Side-chain substitutions in a nanobody designed against CheW

The target was the purine-binding chemotaxis protein CheW from Alphaproteobacteria: MQTTTATTLGQDYLTIALDEDIFALPVATVREVLDPPPMTRVPFAPAHVPGLVNVRGNVMPLLDLRTRFGMAAAEDRETTRLIVTHVDRPGDPFLVGLRADAVYEVIDIAQGALRPAPPGSTRWPAALMQGVIQRGDRYVIVLDLAEIVAADAARPQ

The starting binder was a nanobody: QVQLQESGGGLVQPGGSLRLSCAASGFTDDINRARWYRQAPGEEREFVAFIFIPGGLTNYADSVKGRFTISRDNGKNTLYLQMNSLKPEDTAVYFCVAFSGVNDYSWGQGTQVTVSS

In silico complex, binder last:
């Protein structure tokens, strides 16, 4: 999959599945990839932040990427993963567990390959993505992690 | 500055095995991914193996699948390439590349592997 020359290395992204589409996030934000641990539900929480998970003593919100993008919730499967990410926001960095349908591979994205999604070119909200990358006959949708977590007020107080 | 030191190369007969090591130092954050490349004389550097540590994800060039295994040492910044069933075509200088943070990376100086009878 990955082929890079010694003179030009791009940026690495972790590819994941949500429903039938392929998404990605920068590997630098990824702390762990785990089978989903038990979740403690939070009453009256938004559908996309249904509860909390404990990862080796670190309690963090679980953010369901399916429902964050307006997809129907799905039951856990053997491929379902929790991706522990740190979100580096000005003044308030924090950990969040992202629930994804599967984790695929790490890909190396050349400078300039990430492009803004043209209006109407995807069924997903452009505000939640940094852009898209065409890989062969498929698109990879790059998440905007800061925007994905910003509206849910998932930060512990 | 990040530094990598490859070792473990040498002369081996076809069908033999070698284990290459890549010792890393100077990283400000833990290494989260690494690659091995190889270069035969007069050839371009080609991809061999990849590991992404947080998920334990690995990938290999088709030419080495099933024969080579990339791994790392728990608790240390040392990466390995176990090479089994070696062929003359595997003769090359082997380099590691290790990454921490977003784009903080380094190349090693290489270790020679020669497979001949």
């Amino acid at each position: 999959m990955q082929t890079t020359t010694a003179t030009t290395l791009g940026q690495d992204y972790l590819t994941i599945a949500l429903d039938e589409d392929i998404f990605a996030l920068p590997v630098a934000t990824v702390r762990e990839v785990l089978d989903p641990p038990p979740m403690t539900r939070v009453p009256f929480a938004p559908a996309h932040v249904p509860g909390l998970v404990n990862v080796r003593g670190n309690v963090m919100p679980l953010l369901d990427l399916r429902t964050r993008f307006g997809m129907a919730a799905a039951e856990d499967r053997e491929t379902t993963r929790l991706i522990v990410t740190h979100v580096d926001r000005p003044g308030d960095p924090f950990l969040v567990g992202l629930r994804a349908d599967a984790v695929y591979e790490v890909i190396d994205i050349a400078q300039g390959a990430l492009r803004p999604a043209p209006p109407g070119s995807t069924r997903w909200p452009a505000a939640l993505m940094q852009g898209v990358i065409q890989r062969g006959d498929r698109y990879v949708i790059v998440l905007d992690l800061a925007e994905i977590v910003a509206a849910d007020a998932a930060r512990p107080q | 500055q990040v530094q990598l030191q490859e070792s473990g190369g040498g002369l081996v007969q076809p069908g033999g095995s070698l284990r290459l090591s890549c010792a890393a130092s100077g990283f400000t954050d833990d290494i989260n991914r690494a690659r091995w490349y190889r270069q035969a004389p007069g050839e371009e550097r080609e991809f061999v193996a990849f590991i992404f540590i947080p998920g334990g994800l690995t990938n290999y060039a088709d030419s080495v699948k099933g024969r080579f295994t990339i791994s790392r040492d728990n608790g240390k910044n040392t990466l390995y390439l176990q090479m089994n069933s070696l062929k003359p075509e595997d003769t090359a200088v082997y380099f590691c590349v290790a990454f921490s943070g977003v784009n903080d990376y380094s190349w090693g100086q290489g270790t020679q592997v020669t497979v001949s009878s």

The site combined a nonpolar patch of the target (Leu14, Val27, Val30 and Val106) with its acidic Asp12 and its N-terminal loop. From the binder's CDR1, Arg33 and Arg35 formed salt bridges with target Asp12. In CDR2, Phe50 and Phe52 covered the patch, while Pro54 lay against target Val30, Arg31 and Glu32. In CDR3, Phe99 and Tyr105 met target Leu9, and Val102 met target Ala28. Numbering is sequential along each chain and follows no antibody scheme.

All structures and effects came from comparing computational predictions, and none was measured. Each step was judged against the parent, meaning the best design up to that point.

Step 1 was R35K+F50L. Binder Arg35 had bonded to target Gln2 as well as Asp12, and Phe50 had rested on target Val106. The pair was predicted to be advantageous and became the parent. Lys35 kept the salt bridge without the Gln2 hydrogen bond, and Leu50 still met target Val106. The smaller side chains may have fitted more easily, though neither could be credited alone.

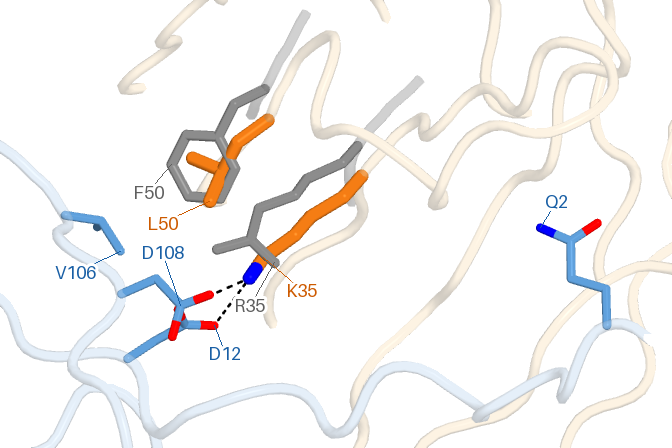
R35K+F50L near target Gln2, Asp12, Val106 and Asp108, with old side chains gray, new ones orange and target residues blue. The close-ups each come from a single predicted structure, whose polar contacts are dashed; only those that persist from model to model count as bonds in the text.

Step 2, R33K, replaced the binder arginine that lay against target Val27 and paired with Asp12. The variant ranked far worse and was discarded. It could not be placed reliably on the target, which suggested that positive charge alone was insufficient here.

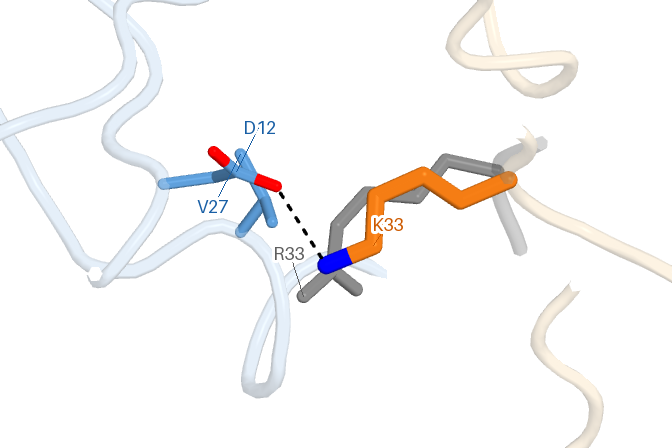
R33K with target Asp12 and Val27.

Step 3 was N32L+L57M. Binder Asn32 had hydrogen-bonded to the backbone of target Val27, while Leu57 had only grazed target Leu14 and Val103 to Glu105. The result was a predicted loss, and the parent stayed. In a shifted pose, Met57 lay against target Leu14, Val103, Glu105 and Val106, and the binder gained contacts with target Asp108. However, Leu32 merely brushed target Val30 and Arg31, and Phe52 left target Leu14. The gains apparently did not repay these changes, including a hydrogen bond that leucine's side chain cannot make.

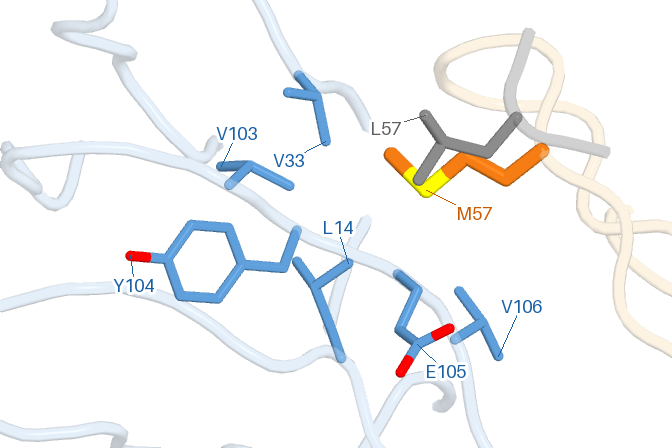
L57M with target Leu14, Val33 and Val103 to Val106.

In step 4, R33P replaced the binder's Arg33, the partner of target Asp12 and Val27. It was predicted to be severely damaging and was dropped. No dependable pose emerged. Proline cannot form a salt bridge and may also have distorted the backbone.

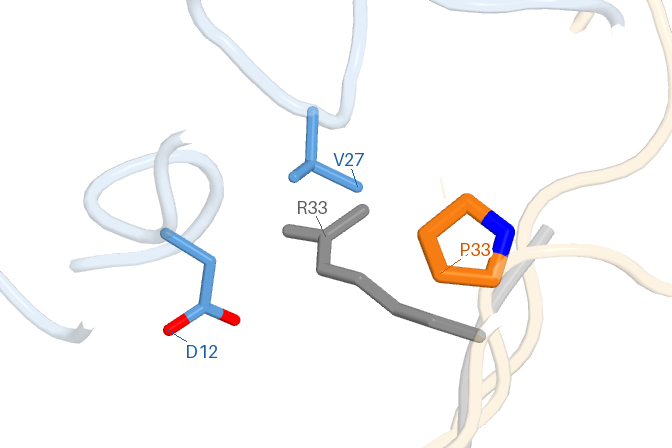
R33P with target Asp12 and Val27.

Step 5, K35Y, exchanged the binder lysine paired with target Asp12 for an aromatic residue. A large predicted loss left the parent in place. The binding arrangement became uncertain, plausibly because a bulky, neutral ring suited the carboxylate poorly.

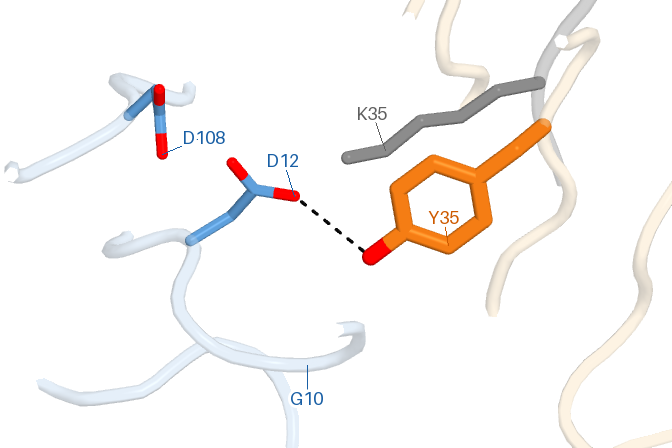
K35Y with target Gly10, Asp12 and Asp108.

Step 6 was G55A, at a binder glycine that scarcely reached target Val33. This design was predicted to bind better and became the parent. The new methyl group rested on that valine, and binder Pro54 gained a main-chain hydrogen bond to the same residue's backbone. Alanine probably filled a small gap and steadied the loop against the target strand.

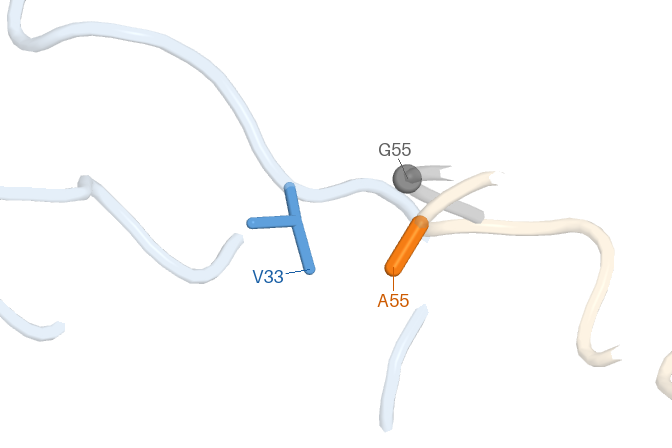
G55A with target Val33.

Step 7 was L57V+V102Y. In the parent, binder Leu57 touched target Glu105, and Val102 touched target Ala28. The pair was predicted to be tolerated, ranking about level, and was not carried forward. Val57 retained its contact, whereas Tyr102 only skimmed target Arg31 and His86. Neither position seemed to demand an exact shape.

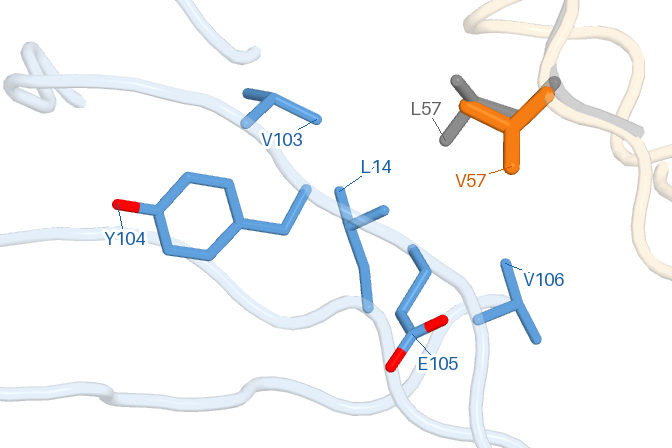
L57V with target Leu14 and Val103 to Val106.

Step 8 repeated R33K in the Ala55 parent, where binder Arg33 still engaged target Asp12 and Val27. It again ranked far worse and was rejected. This time lysine was modelled with both the salt bridge and the valine contact, so the contacts hardly explained the size of the loss. Arginine's broad guanidinium group may have fitted the aspartate more closely.

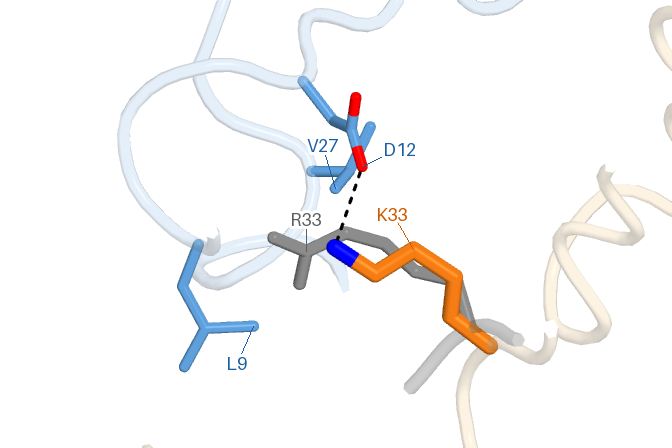
R33K with target Leu9, Asp12 and Val27.

Step 9, V102A, shortened the binder side chain resting on target Ala28. The predicted effect was neutral, and the parent was retained. Alanine made only a glancing contact, implying that this interaction contributed little.

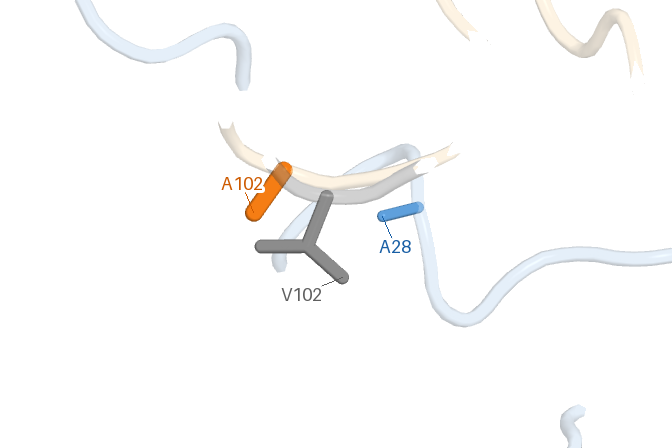
V102A with target Ala28.

Step 10, A55L, enlarged the binder residue seated on target Val33. The variant was predicted to bind far worse and was set aside. It had no reliable placement, probably because a space that accepted a methyl group could not hold leucine.

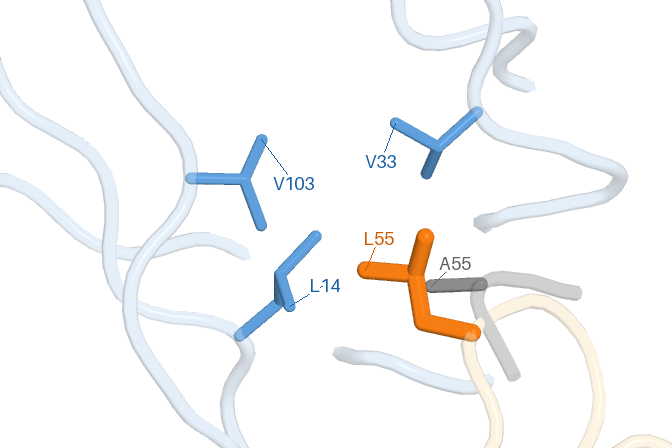
A55L with target Leu14, Val33 and Val103.

In step 11, L50R put a charge where binder Leu50 had met target Val106. It ranked worse, so leucine stayed. Arg50 kept that contact, hydrogen-bonded to the valine's backbone and formed a salt bridge with target Asp12. The cost of burying another positive charge near binder Arg33 and Lys35 may have outweighed these bonds.

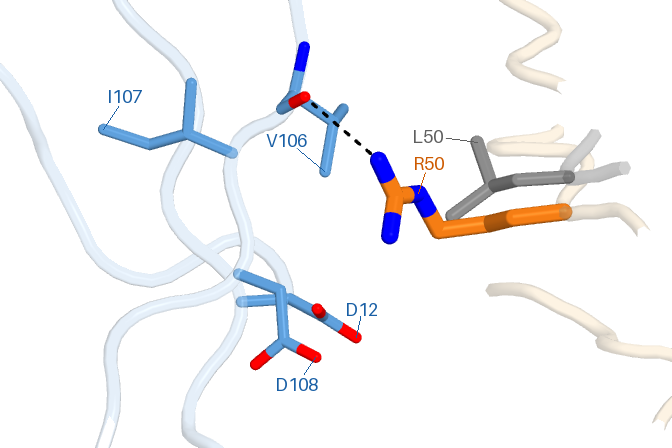
L50R with target Asp12, Val106, Ile107 and Asp108.

Step 12 was K35H+F52W. Binder Lys35 had paired with target Asp12, and Phe52 had covered the nonpolar patch. The predicted loss was large, and neither substitution was kept. His35 offered a hydrogen bond in place of the salt bridge, and Trp52 additionally reached target Val33. The pose moved, breaking the hydrogen bonds from binder Asn32 and Pro54 to the target backbone and parting Pro54 from target Val30. Reduced charge, added bulk or both could have been responsible.

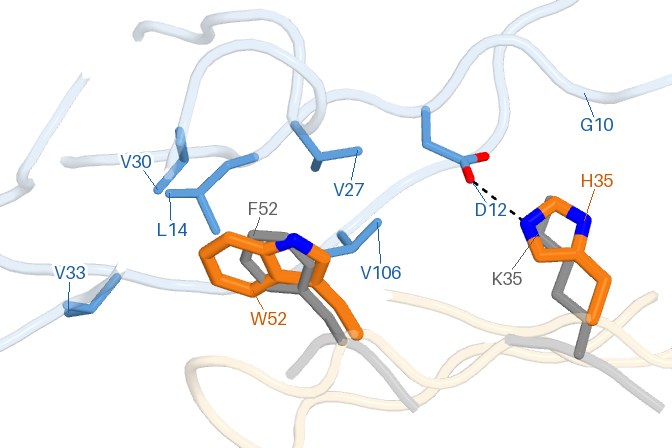
K35H+F52W with target residues including Asp12, Leu14, Val27, Val30, Val33 and Val106.

Step 13, F52L+L57M, altered the binder's ring over the patch and its leucine beside target Glu105. The design ranked far below the parent and was discarded. Leu52 kept target Val27 and Val106 but lost Leu14 and Val30, while Met57 turned to target Leu14, Val33 and Val103. Binder Asn32 and Pro54 again lost their hydrogen bonds. Leucine may have underfilled the patch, although its effect was not separated from that of methionine.

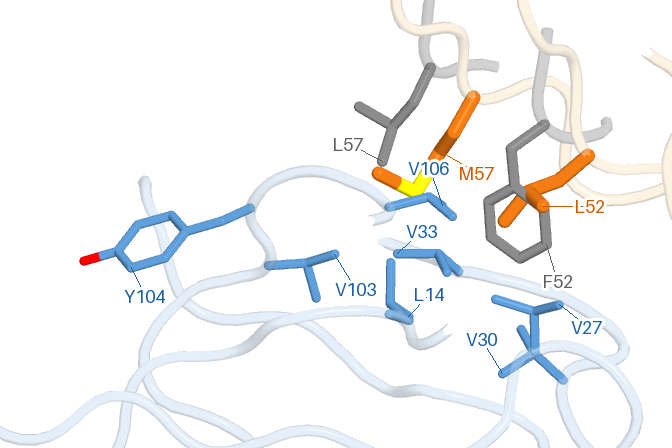
F52L+L57M with target residues including Leu14, Val27, Val30, Val33, Val103 and Val106.

Step 14, K35R+L50F, restored the starting residues at the binder positions facing target Asp12 and Val106. The reversal was predicted to be damaging, so Lys35 and Leu50 remained. Both contacts persisted, while binder Val102 left target Ala28. These small differences offered no clear explanation, but the result agreed with step 1.

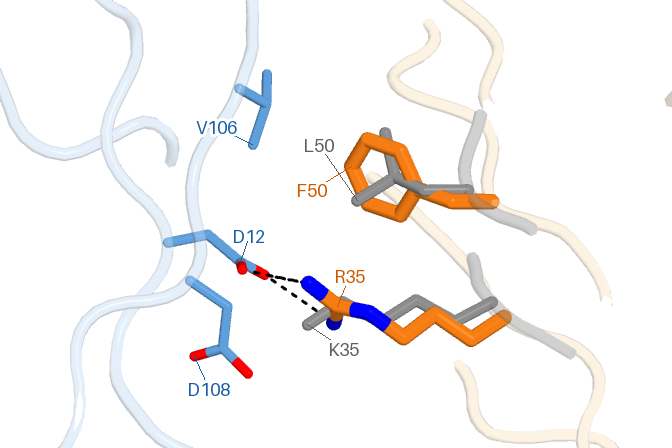
K35R+L50F with target Asp12, Val106 and Asp108.

Step 15 was R33L+P54R. Binder Arg33 had engaged target Asp12 and Val27, and Pro54 had touched target Val30 and Arg31 while bonding to the Val33 backbone. The variant was predicted to bind far worse and was dropped. Its pose was unresolved. Removing the salt bridge and placing a positive charge near target Arg31 were both plausible causes.

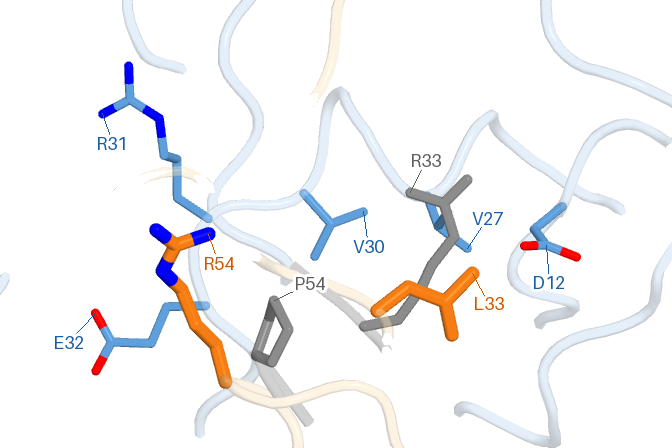
R33L+P54R laid onto the parent's pose, with target Asp12, Val27, Val30, Arg31 and Glu32.

Step 16, R33A+L57I, trimmed the binder arginine at target Asp12 and Val27 and reshaped the leucine at target Glu105. It gave a large predicted loss and was not adopted. The binder shifted, with Ala33 meeting target Leu9 and Ile57 meeting target Glu105 and Val106. Despite new CDR3 contacts, the arginine's salt bridge and the hydrogen bond of binder Asn32 were gone. The earlier single substitutions made position 33 the likelier cause.

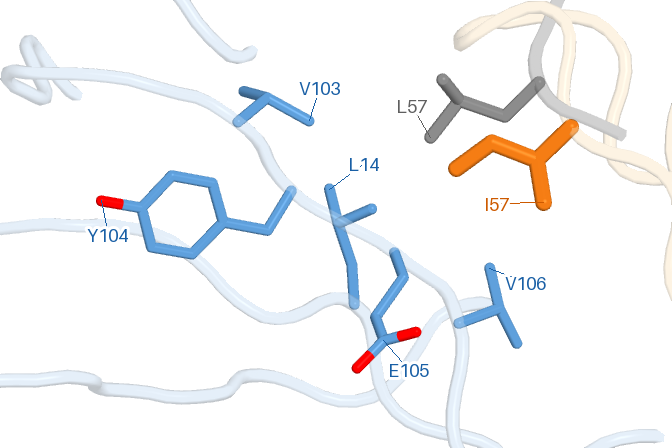
L57I with target Leu14 and Val103 to Val106.

Step 17 was G101Y, at a binder glycine with no consistent target contact. It brought a predicted gain and became the parent. The pose adjusted, Tyr101 lay against target Arg31, and binder Val102 left target Ala28. An aromatic ring can associate favorably with arginine's flat, charged group, which may explain the benefit.

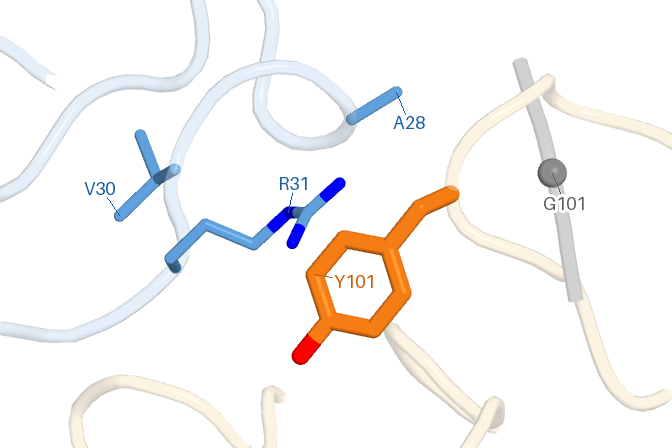
G101Y with target Ala28, Val30 and Arg31.

The best design carried R35K+F50L+G55A+G101Y, ranked far better than the start and had a confidently predicted interface: QVQLQESGGGLVQPGGSLRLSCAASGFTDDINRAKWYRQAPGEEREFVALIFIPAGLTNYADSVKGRFTISRDNGKNTLYLQMNSLKPEDTAVYFCVAFSYVNDYSWGQGTQVTVSS

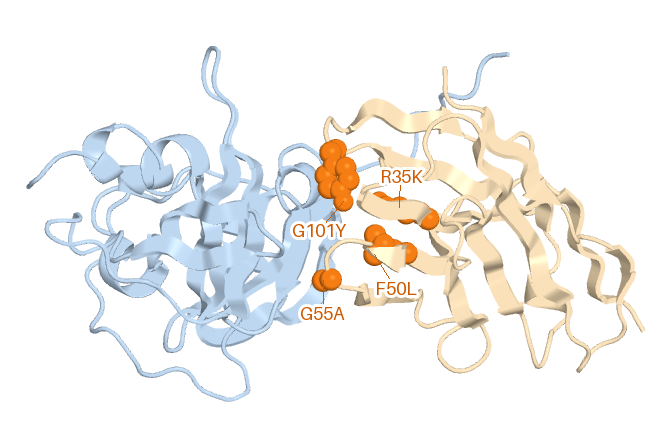
The final complex, with the target pale blue, the binder pale orange and the substituted side chains as orange spheres.

For this target, the predictions favored positive charge directed at its Asp12, with arginine at binder position 33 and lysine at 35, the latter accompanied by Leu50. Over the nonpolar patch they favored binder Phe52, although its alternatives were tested only in pairs. Along target residues 30 to 33 they favored binder Pro54, a small Ala55 and an aromatic Tyr101. Binder Phe99, Tyr105 and Trp107 surrounded target Leu9 but were never varied, while positions 57 and 102 allowed some change.

The predictions disfavored every tested replacement of binder Arg33, even lysine, as well as tyrosine at 35, arginine at 50 and leucine at 55. Variants that gained contacts while giving up hydrogen bonds to the target backbone also ranked worse, so the favored binder kept Asn32 bonded to target Val27 and Pro54 bonded to target Val33.